The binder covers a largely nonpolar helix face, the loops beside it and an exposed strand edge on its target, a bacterial protein containing a type I restriction enzyme R protein N-terminal domain. The structures and binding effects described here are plausible, but all are computed rather than measured.

Target sequence: MAINTEKARSEMIITPILQEVRRKANYQISLFYGMDFNVDAERGLNGYCDFVISRSKEQLTINAPVMIIVEAKNENIKGGLGQYMAAMLAAQIFHEQEENEIKTIYGAVTTGDIWKFLKLEGTYLFIDLNNYYIKELNKIIGILYQGIQG

Starting binder: RFFADFELVEEVDVDDDTYIMRFRNENAYLEVEIDEKKKVVKVRFVPLSASLKGKSRELTFPLVYRRFL

Modelled complex:
């Protein structure tokens, strides 16, 4: 088994962690993976997100507000930052289009084993000082749970 | 496919404080510049289509490091 592939990490490590966050939220949030997310085709802000968490029970389509975006990477967490920033911008535009007032979107770039957290709050980009490792699972879940609360 | 389709095509450690990544998909360049000295991140979308060349978008975000927990 190639545990180092993004798909393997997504299915075996990342998804179970995100489902635990959903369980802690009493299933009042939705988790999407492998879903189209199109907000501004003219500027190329349309596409496919690895994982999206919405504070909505809707399971078929992504509804506002989007609270967390997670990008899976095979290695180099820095290499995922661009895709993450694009997804966060798309989520803010989506909120504006939907007239949703949520201005904070949490994000993570992760290999499954290592998690780096960010958030876009208004016009500010916050980056967590720490990387978190899977042995610190309670902290990883804690930050994700913080993200769904806004 | 926008988010999954951007491929890192260039990565430059300009100096100890400045790091630039350029990504590309079939429709646009995405450039991310992290300036640790000025504490900003610039994100720039540049469409490849001639009809959209004047429609590039650049955003600058103040960058703040803190503990989330």
């Amino acid at each position: 088994m190639a545990i180092n592939t993004e798909k393997a990490r997504s299915e075996m490590i990342i998804t179970p962690i995100l489902q635990e966050v959903r369980r802690k939220a009493n299933y009042q949030i939705s988790l999407f993976y492998g879903m189209d997310f199109n907000v501004d085709a003219e500027r190329g802000l349309n596409g496919y997100c690895d994982f999206v968490i919405s504070r909505s029970k809707e399971q078929l389509t992504i509804n506002a507000p989007v609270m967390i975006i997670v990008e899976a990477k095979n290695e180099n967490i820095k290499g995922g930052l661009g895709q993450y920033m694009a997804a966060m911008l798309a989520a803010q535009i989506f909120h504006e289009q939907e007239e949703n007032e949520i201005k904070t979107i949490y994000g993570a770039v992760t290999t499954g084993d290592i998690w780096k957290f960010l958030k876009l709050e208004g016009t500010y980009l916050f980056i967590d000082l720490n990387n978190y490792y899977i042995k610190e699972l309670n902290k990883i879940i804690g930050i994700l749970y913080q993200g769904i609360q806004g | 496919r926008f988010f999954a389709d951007f491929e890192l095509v260039e990565e430059v450690d300009v100096d100890d404080d400045t790091y630039i990544m350029r990504f590309r998909n079939e429709n646009a360049y995405l450039e991310v510049e992290i300036d640790e000295k000025k504490k900003v991140v610039k994100v720039r979308f540049v469409p490849l289509s001639a009809s959209l060349k004047g429609k590039s978008r650049e955003l600058t975000f103040p960058l703040v490091y803190r503990r989330f927990l």

Each variant is compared with its parent, the best design so far.

## Variant 1

Is changing binder Phe3 to Met, Arg66 to Lys and Phe68 to Asn better, worse or a tie? Worse, by prediction. In the parent, Phe3 rests on target Phe37 and helix alanines, Arg66 pairs with the target strand, and Phe68 nestles among target Tyr106, Phe117, Phe126 and Ile143. The variant cannot be placed reliably, and no single substitution can be blamed.

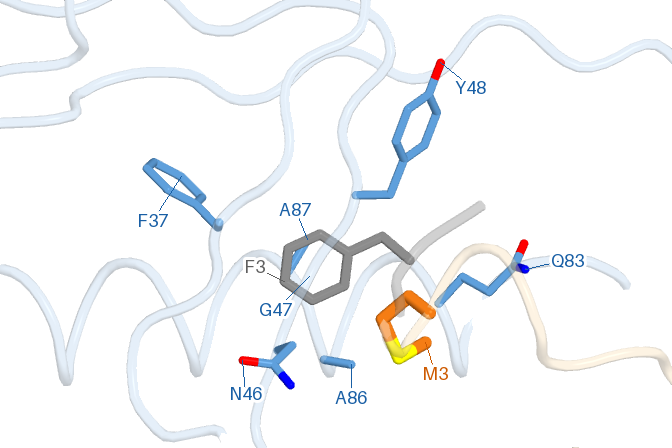
Phe3 to Met, old side chain gray and new orange, with target residues including Phe37, Gln83 and Ala86 in blue. Each close-up shows one of several predicted models, with close polar atoms joined by dashes; the discussion ignores those that don't recur across predictions.

## Variant 2

How do Val64 to Leu and Phe68 to His affect the thermodynamic favourability of binding? It is predicted to fall sharply. The parent's strand residue Val64 lies against target Tyr124 and Phe126. Histidine may be too polar for the Phe68 pocket, but there is no dependable pose, and Leu64 could contribute.

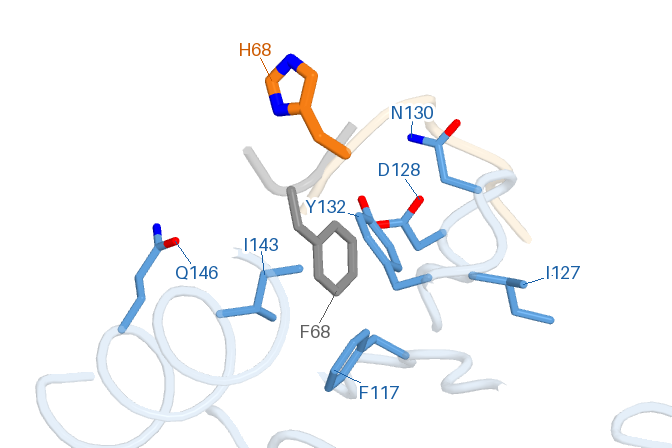
Phe68 to His, with target Phe117, Ile127 and Ile143.

## Variant 3

What do Arg1 to His, Leu59 to Val and Phe61 to Ala do to affinity? Predicted affinity holds steady, and the parent stays. His1 leaves target Tyr48, while Val59 still meets target Leu89. On the binder's pairing strand, Ala61 gives up the ring's contacts with target Met85, Leu89 and Leu120, suggesting that bulk there is dispensable.

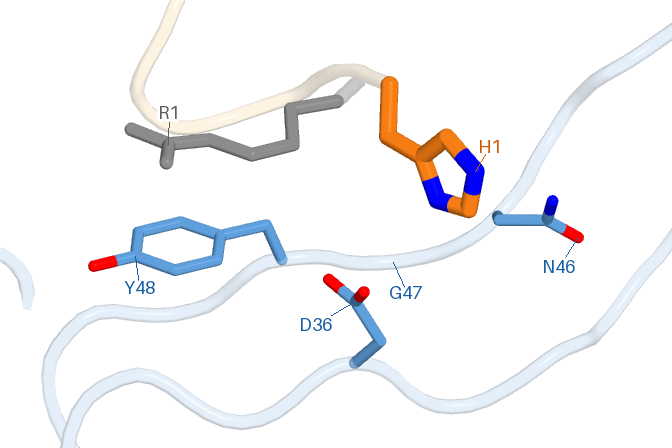
Arg1 to His, with target Asp36 and Tyr48.

## Variant 4

How does Phe68 to Asn rate on its own? Worse, in the calculation. No reliable pose emerges, but this substitution near the binder's tail is enough to cause a loss. A small polar amide probably cannot replace a ring among the target's aromatic and aliphatic side chains.

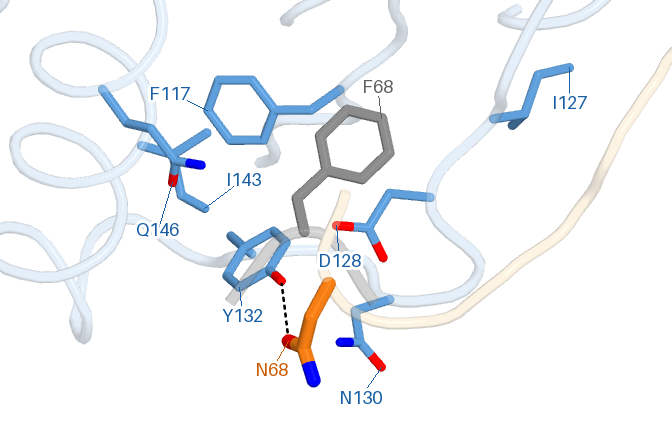
Phe68 to Asn, with target Phe117, Asp128 and Ile143.

## Variant 5

Does binding become more or less favourable with Leu30 to Tyr and Phe68 to Ile? Less, as modelled. The parent's strand residue Leu30 faces Gly82 on the target helix, where tyrosine may be crowded. Isoleucine keeps position 68 nonpolar but lacks the flat ring. Without a trustworthy pose, either explanation is tentative.

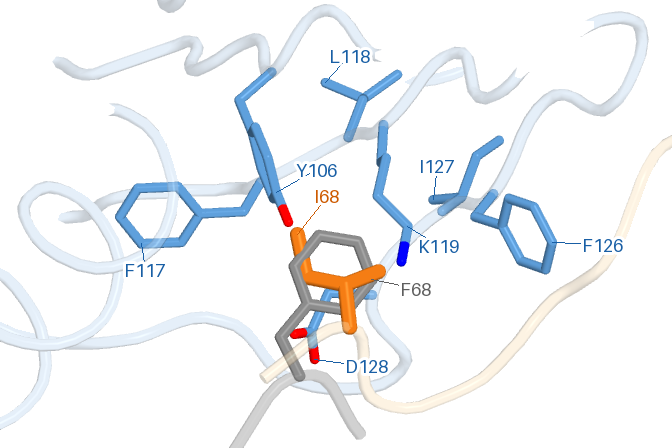
Phe68 to Ile, with target Tyr106, Phe117 and Phe126.

## Variant 6

What happens to affinity with Met21 to Gln, Phe23 to Leu and Phe61 to Asn? The computed affinity drops steeply. In the parent's sheet, Met21 covers target Lys78 and Leu81, and Phe23 covers target Gly79 and Gly82. Amides at 21 and 61 may shed water without finding hydrogen-bond partners, though the variant's placement is uncertain.

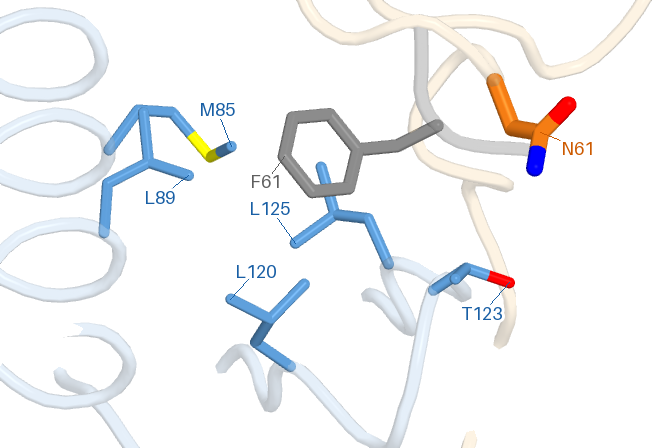
Phe61 to Asn, overlaid on the parent's pose, with target Met85, Leu89 and Leu120.

## Variant 7

Better, worse or a tie for Arg57 to Lys, Phe68 to Met and Leu69 to Met? Far worse, by prediction. Lysine retains the positive charge that the parent holds near target Arg43. Flexible methionines may fit less snugly than Phe68 in its pocket and Leu69 against target Lys139 and Ile143, but no reliable structure shows this.

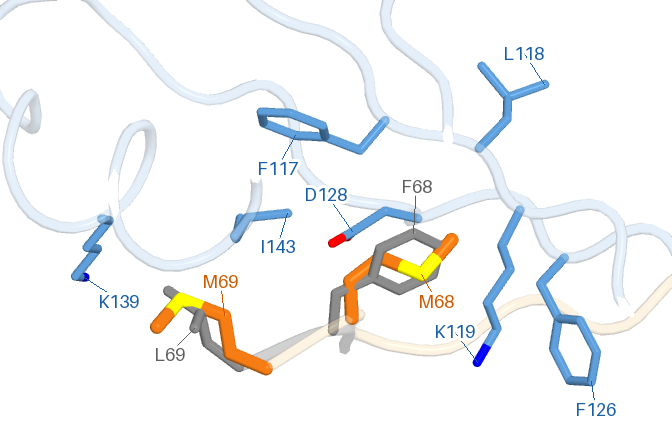
Phe68 to Met and Leu69 to Met, with target Phe117, Lys139 and Ile143.

## Variant 8

How does Phe61 to Arg affect the favourability of binding? It is predicted to go down greatly. The pose is unresolved. Since alanine is tolerated here in variant 3, the likely problem is bringing a charge onto target Met85, Leu89 and Leu120, more than losing the ring.

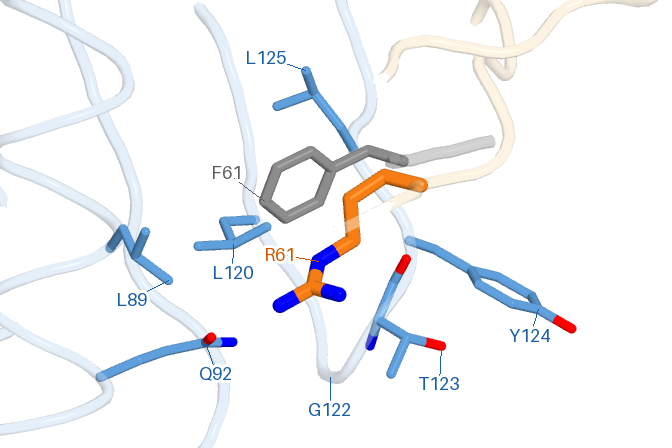
Phe61 to Arg, with target Leu89, Gln92 and Leu120.

## Variant 9

What does Lys55 to Gln do to affinity? It raises predicted affinity, and this variant becomes the parent. In this binder loop, lysine only grazes target Arg43, and glutamine grazes target Glu42 and Arg43. Removing a positive charge may ease repulsion. Binder Arg57 also gains contact with target Leu89 and Ile93, while binder Phe61 loses Leu89.

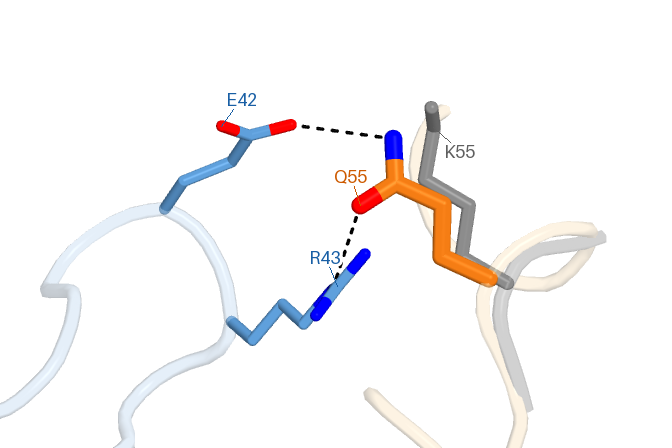
Lys55 to Gln, with the old binder overlaid on the new pose, beside target Glu42 and Arg43.

## Variant 10

Does Arg1 to Phe win, lose or tie? It is a predicted tie, so Arg1 stays. In the current parent, this terminal arginine forms a salt bridge with target Asp36 and touches target Gly47 and Tyr48. Phenylalanine instead lies on target Leu45, perhaps trading interactions of similar worth.

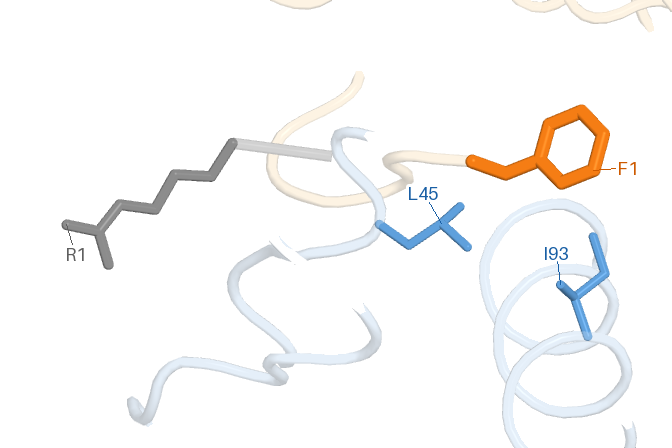
Arg1 to Phe, with the old binder overlaid on the new pose, beside target Leu45 and Ile93.

## Variant 11

How does the favourability of binding respond to Ala4 to Met and Pro62 to Phe? It goes up in the model, and both are carried forward. Ala4 touches only target Tyr48, whereas Met4 reaches target Leu45, Asn46, Gly47 and Ala90 and pairs with Tyr48's backbone. Phe62 keeps the backbone hydrogen bond to target Leu125 and adds one to Thr123, plausibly using the amide hydrogen that proline lacks. Either substitution could supply the gain.

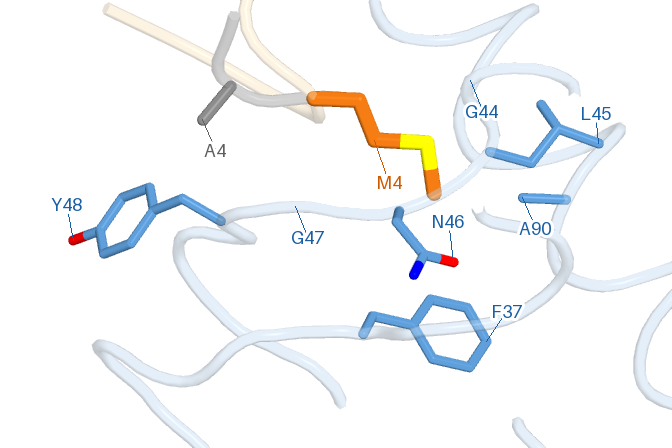
Ala4 to Met, with target Leu45, Tyr48 and Ala90.

## Variant 12

Where does Tyr65 to Leu take affinity? Lower, by prediction. Both side chains extend from the binder's pairing strand onto target Ile127 and Leu129, so these contacts do not explain the loss. The broader ring may cover them better.

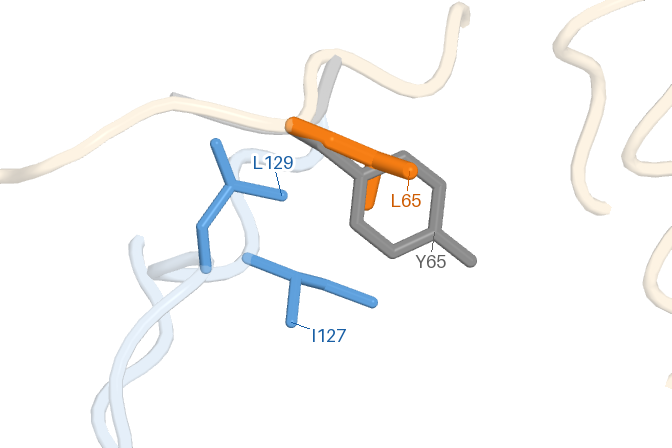
Tyr65 to Leu, with target Ile127 and Leu129.

## Variant 13

Is Phe3 to Pro better, worse or level? Level, as computed, and the parent is kept. Phenylalanine contacts target Phe37, Cys49 and the helix alanines, while proline meets target Glu71, Gln83 and Tyr84. Binder Met4 picks up target Ala87, so the loop may compensate by rearranging.

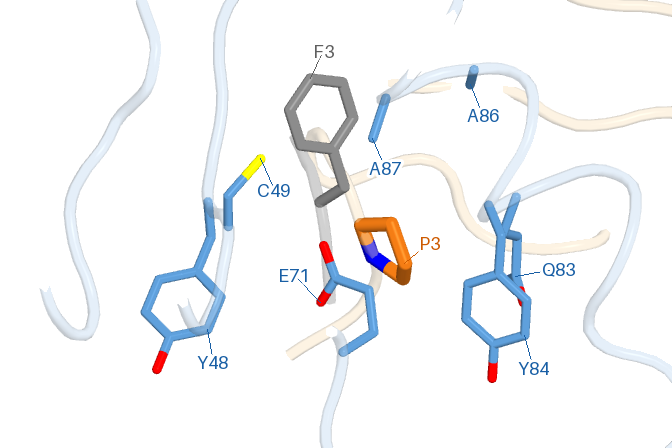
Phe3 to Pro, with target Glu71, Gln83 and Tyr84.

## Variant 14

How do Met4 to Thr and Leu63 to Tyr change the favourability of binding? It is expected to go down. Thr4 keeps the backbone bond to target Tyr48 but loses methionine's reach to target Leu45 and Ala90. Tyr63, like leucine, rests on target Leu125 and Ile127. Lost packing at position 4 is a plausible cause, though not isolated.

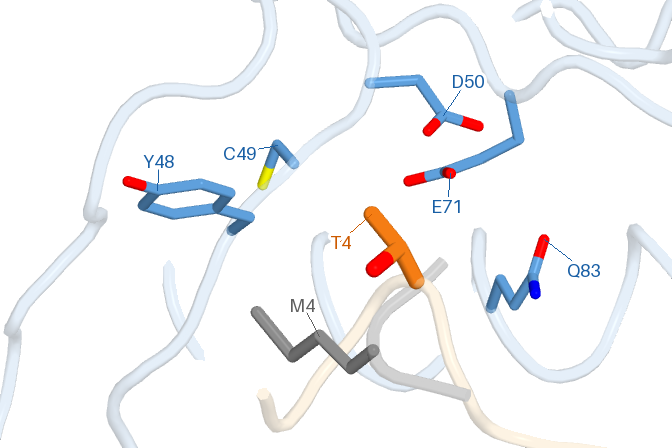
Met4 to Thr, with the old binder overlaid on the new pose, beside target Tyr48, Cys49 and Gln83.

## Variant 15

What do Arg1 to Glu, Phe2 to Pro and Phe45 to Leu do to affinity? They raise modelled affinity, giving a new parent. Glu1 settles on target Tyr48, which arginine only brushes, and makes a backbone hydrogen bond to target Glu6. Pro2 largely relinquishes target Gln83. The binder's strand residue Leu45 keeps contact with target Leu45 and Leu89 but leaves Arg43. The credit cannot be divided among them.

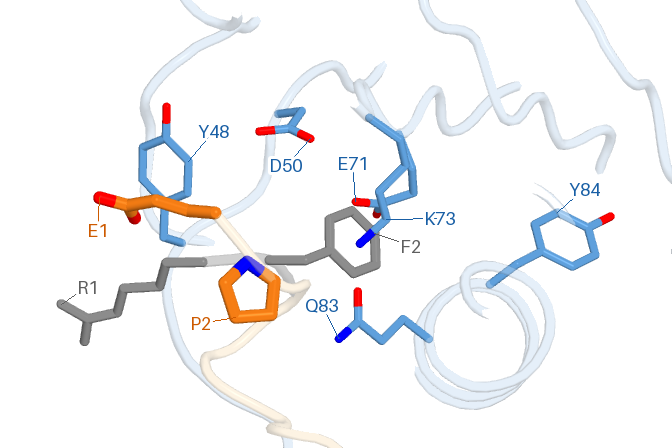
Arg1 to Glu and Phe2 to Pro, with target Tyr48, Lys73 and Gln83.

## Variant 16

How does Phe62 to Lys with Leu63 to Val compare with the parent? Worse, by prediction. Lys62 preserves the backbone pairing and still touches target Tyr124, while the shorter Val63 keeps target Ile127 but loses Leu125. This suggests that side-chain packing matters even when the strands stay paired.

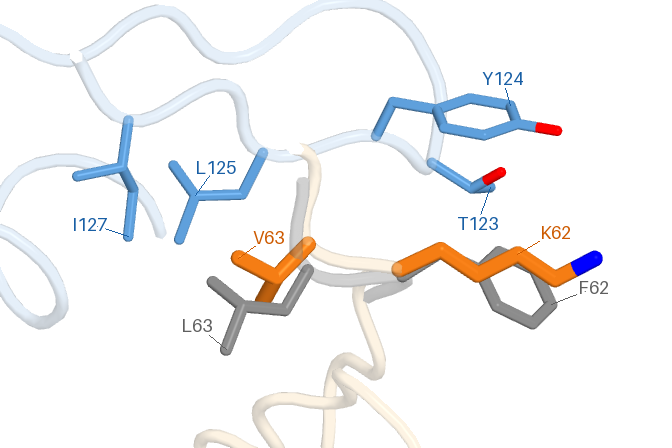
Phe62 to Lys and Leu63 to Val, with target Tyr124, Leu125 and Ile127.

## Variant 17

How is the favourability of binding affected by Met21 to Phe, Leu30 to Ile and Phe61 to Lys? It is predicted to plunge. The parent's Met21 and Leu30 face target Gly82 and Ala86 respectively, and its Phe61 contacts target Met85, Leu120 and Thr123. No credible pose results. Charge at 61 is a suspect, as with arginine, but the other substitutions may contribute.

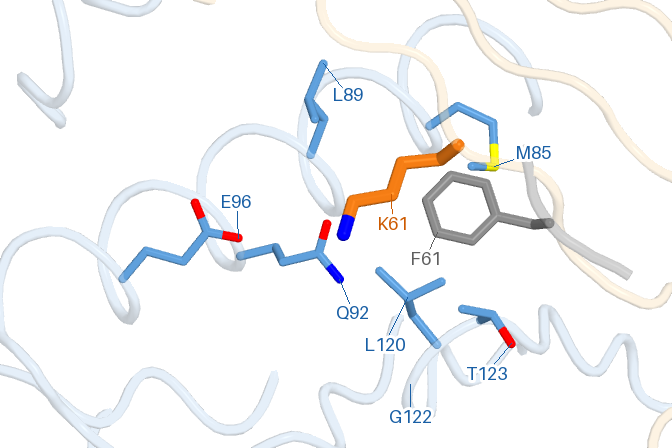
Phe61 to Lys, overlaid on the parent's pose, with target Met85, Leu89 and Leu120.

## What the target favours

The best design is variant 15, predicted to be far better than the start. It carries Arg1 to Glu, Phe2 to Pro, Ala4 to Met, Phe45 to Leu, Lys55 to Gln and Pro62 to Phe.

Final binder: EPFMDFELVEEVDVDDDTYIMRFRNENAYLEVEIDEKKKVVKVRLVPLSASLKGQSRELTFFLVYRRFL

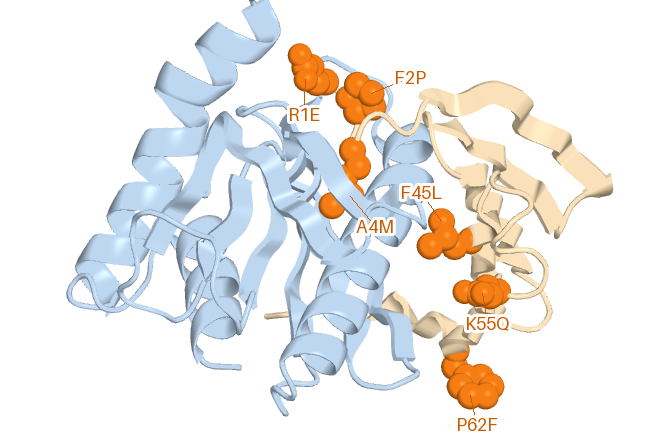
The final complex, target pale blue and binder pale orange, with side chains that differ from the start as orange spheres.

The predictions favour a binder strand, residues 62 to 66, that pairs with the target backbone from Thr123 to Leu129 and covers it with large hydrophobic or aromatic side chains: Phe62, Leu63 and Tyr65. Just beyond it, binder Phe68 appears to be an anchor, since every variant replacing it fares worse, although only asparagine is tested alone.

Elsewhere, they favour nonpolar binder residues over the target helix, probably a long nonpolar side chain at binder position 4, and neutral glutamine over lysine at 55, near target Arg43. Binder positions 1 and 3 accept quite different side chains. Position 61 can apparently shrink, but positive charge there is best avoided, as is giving up the phenyl ring at 68.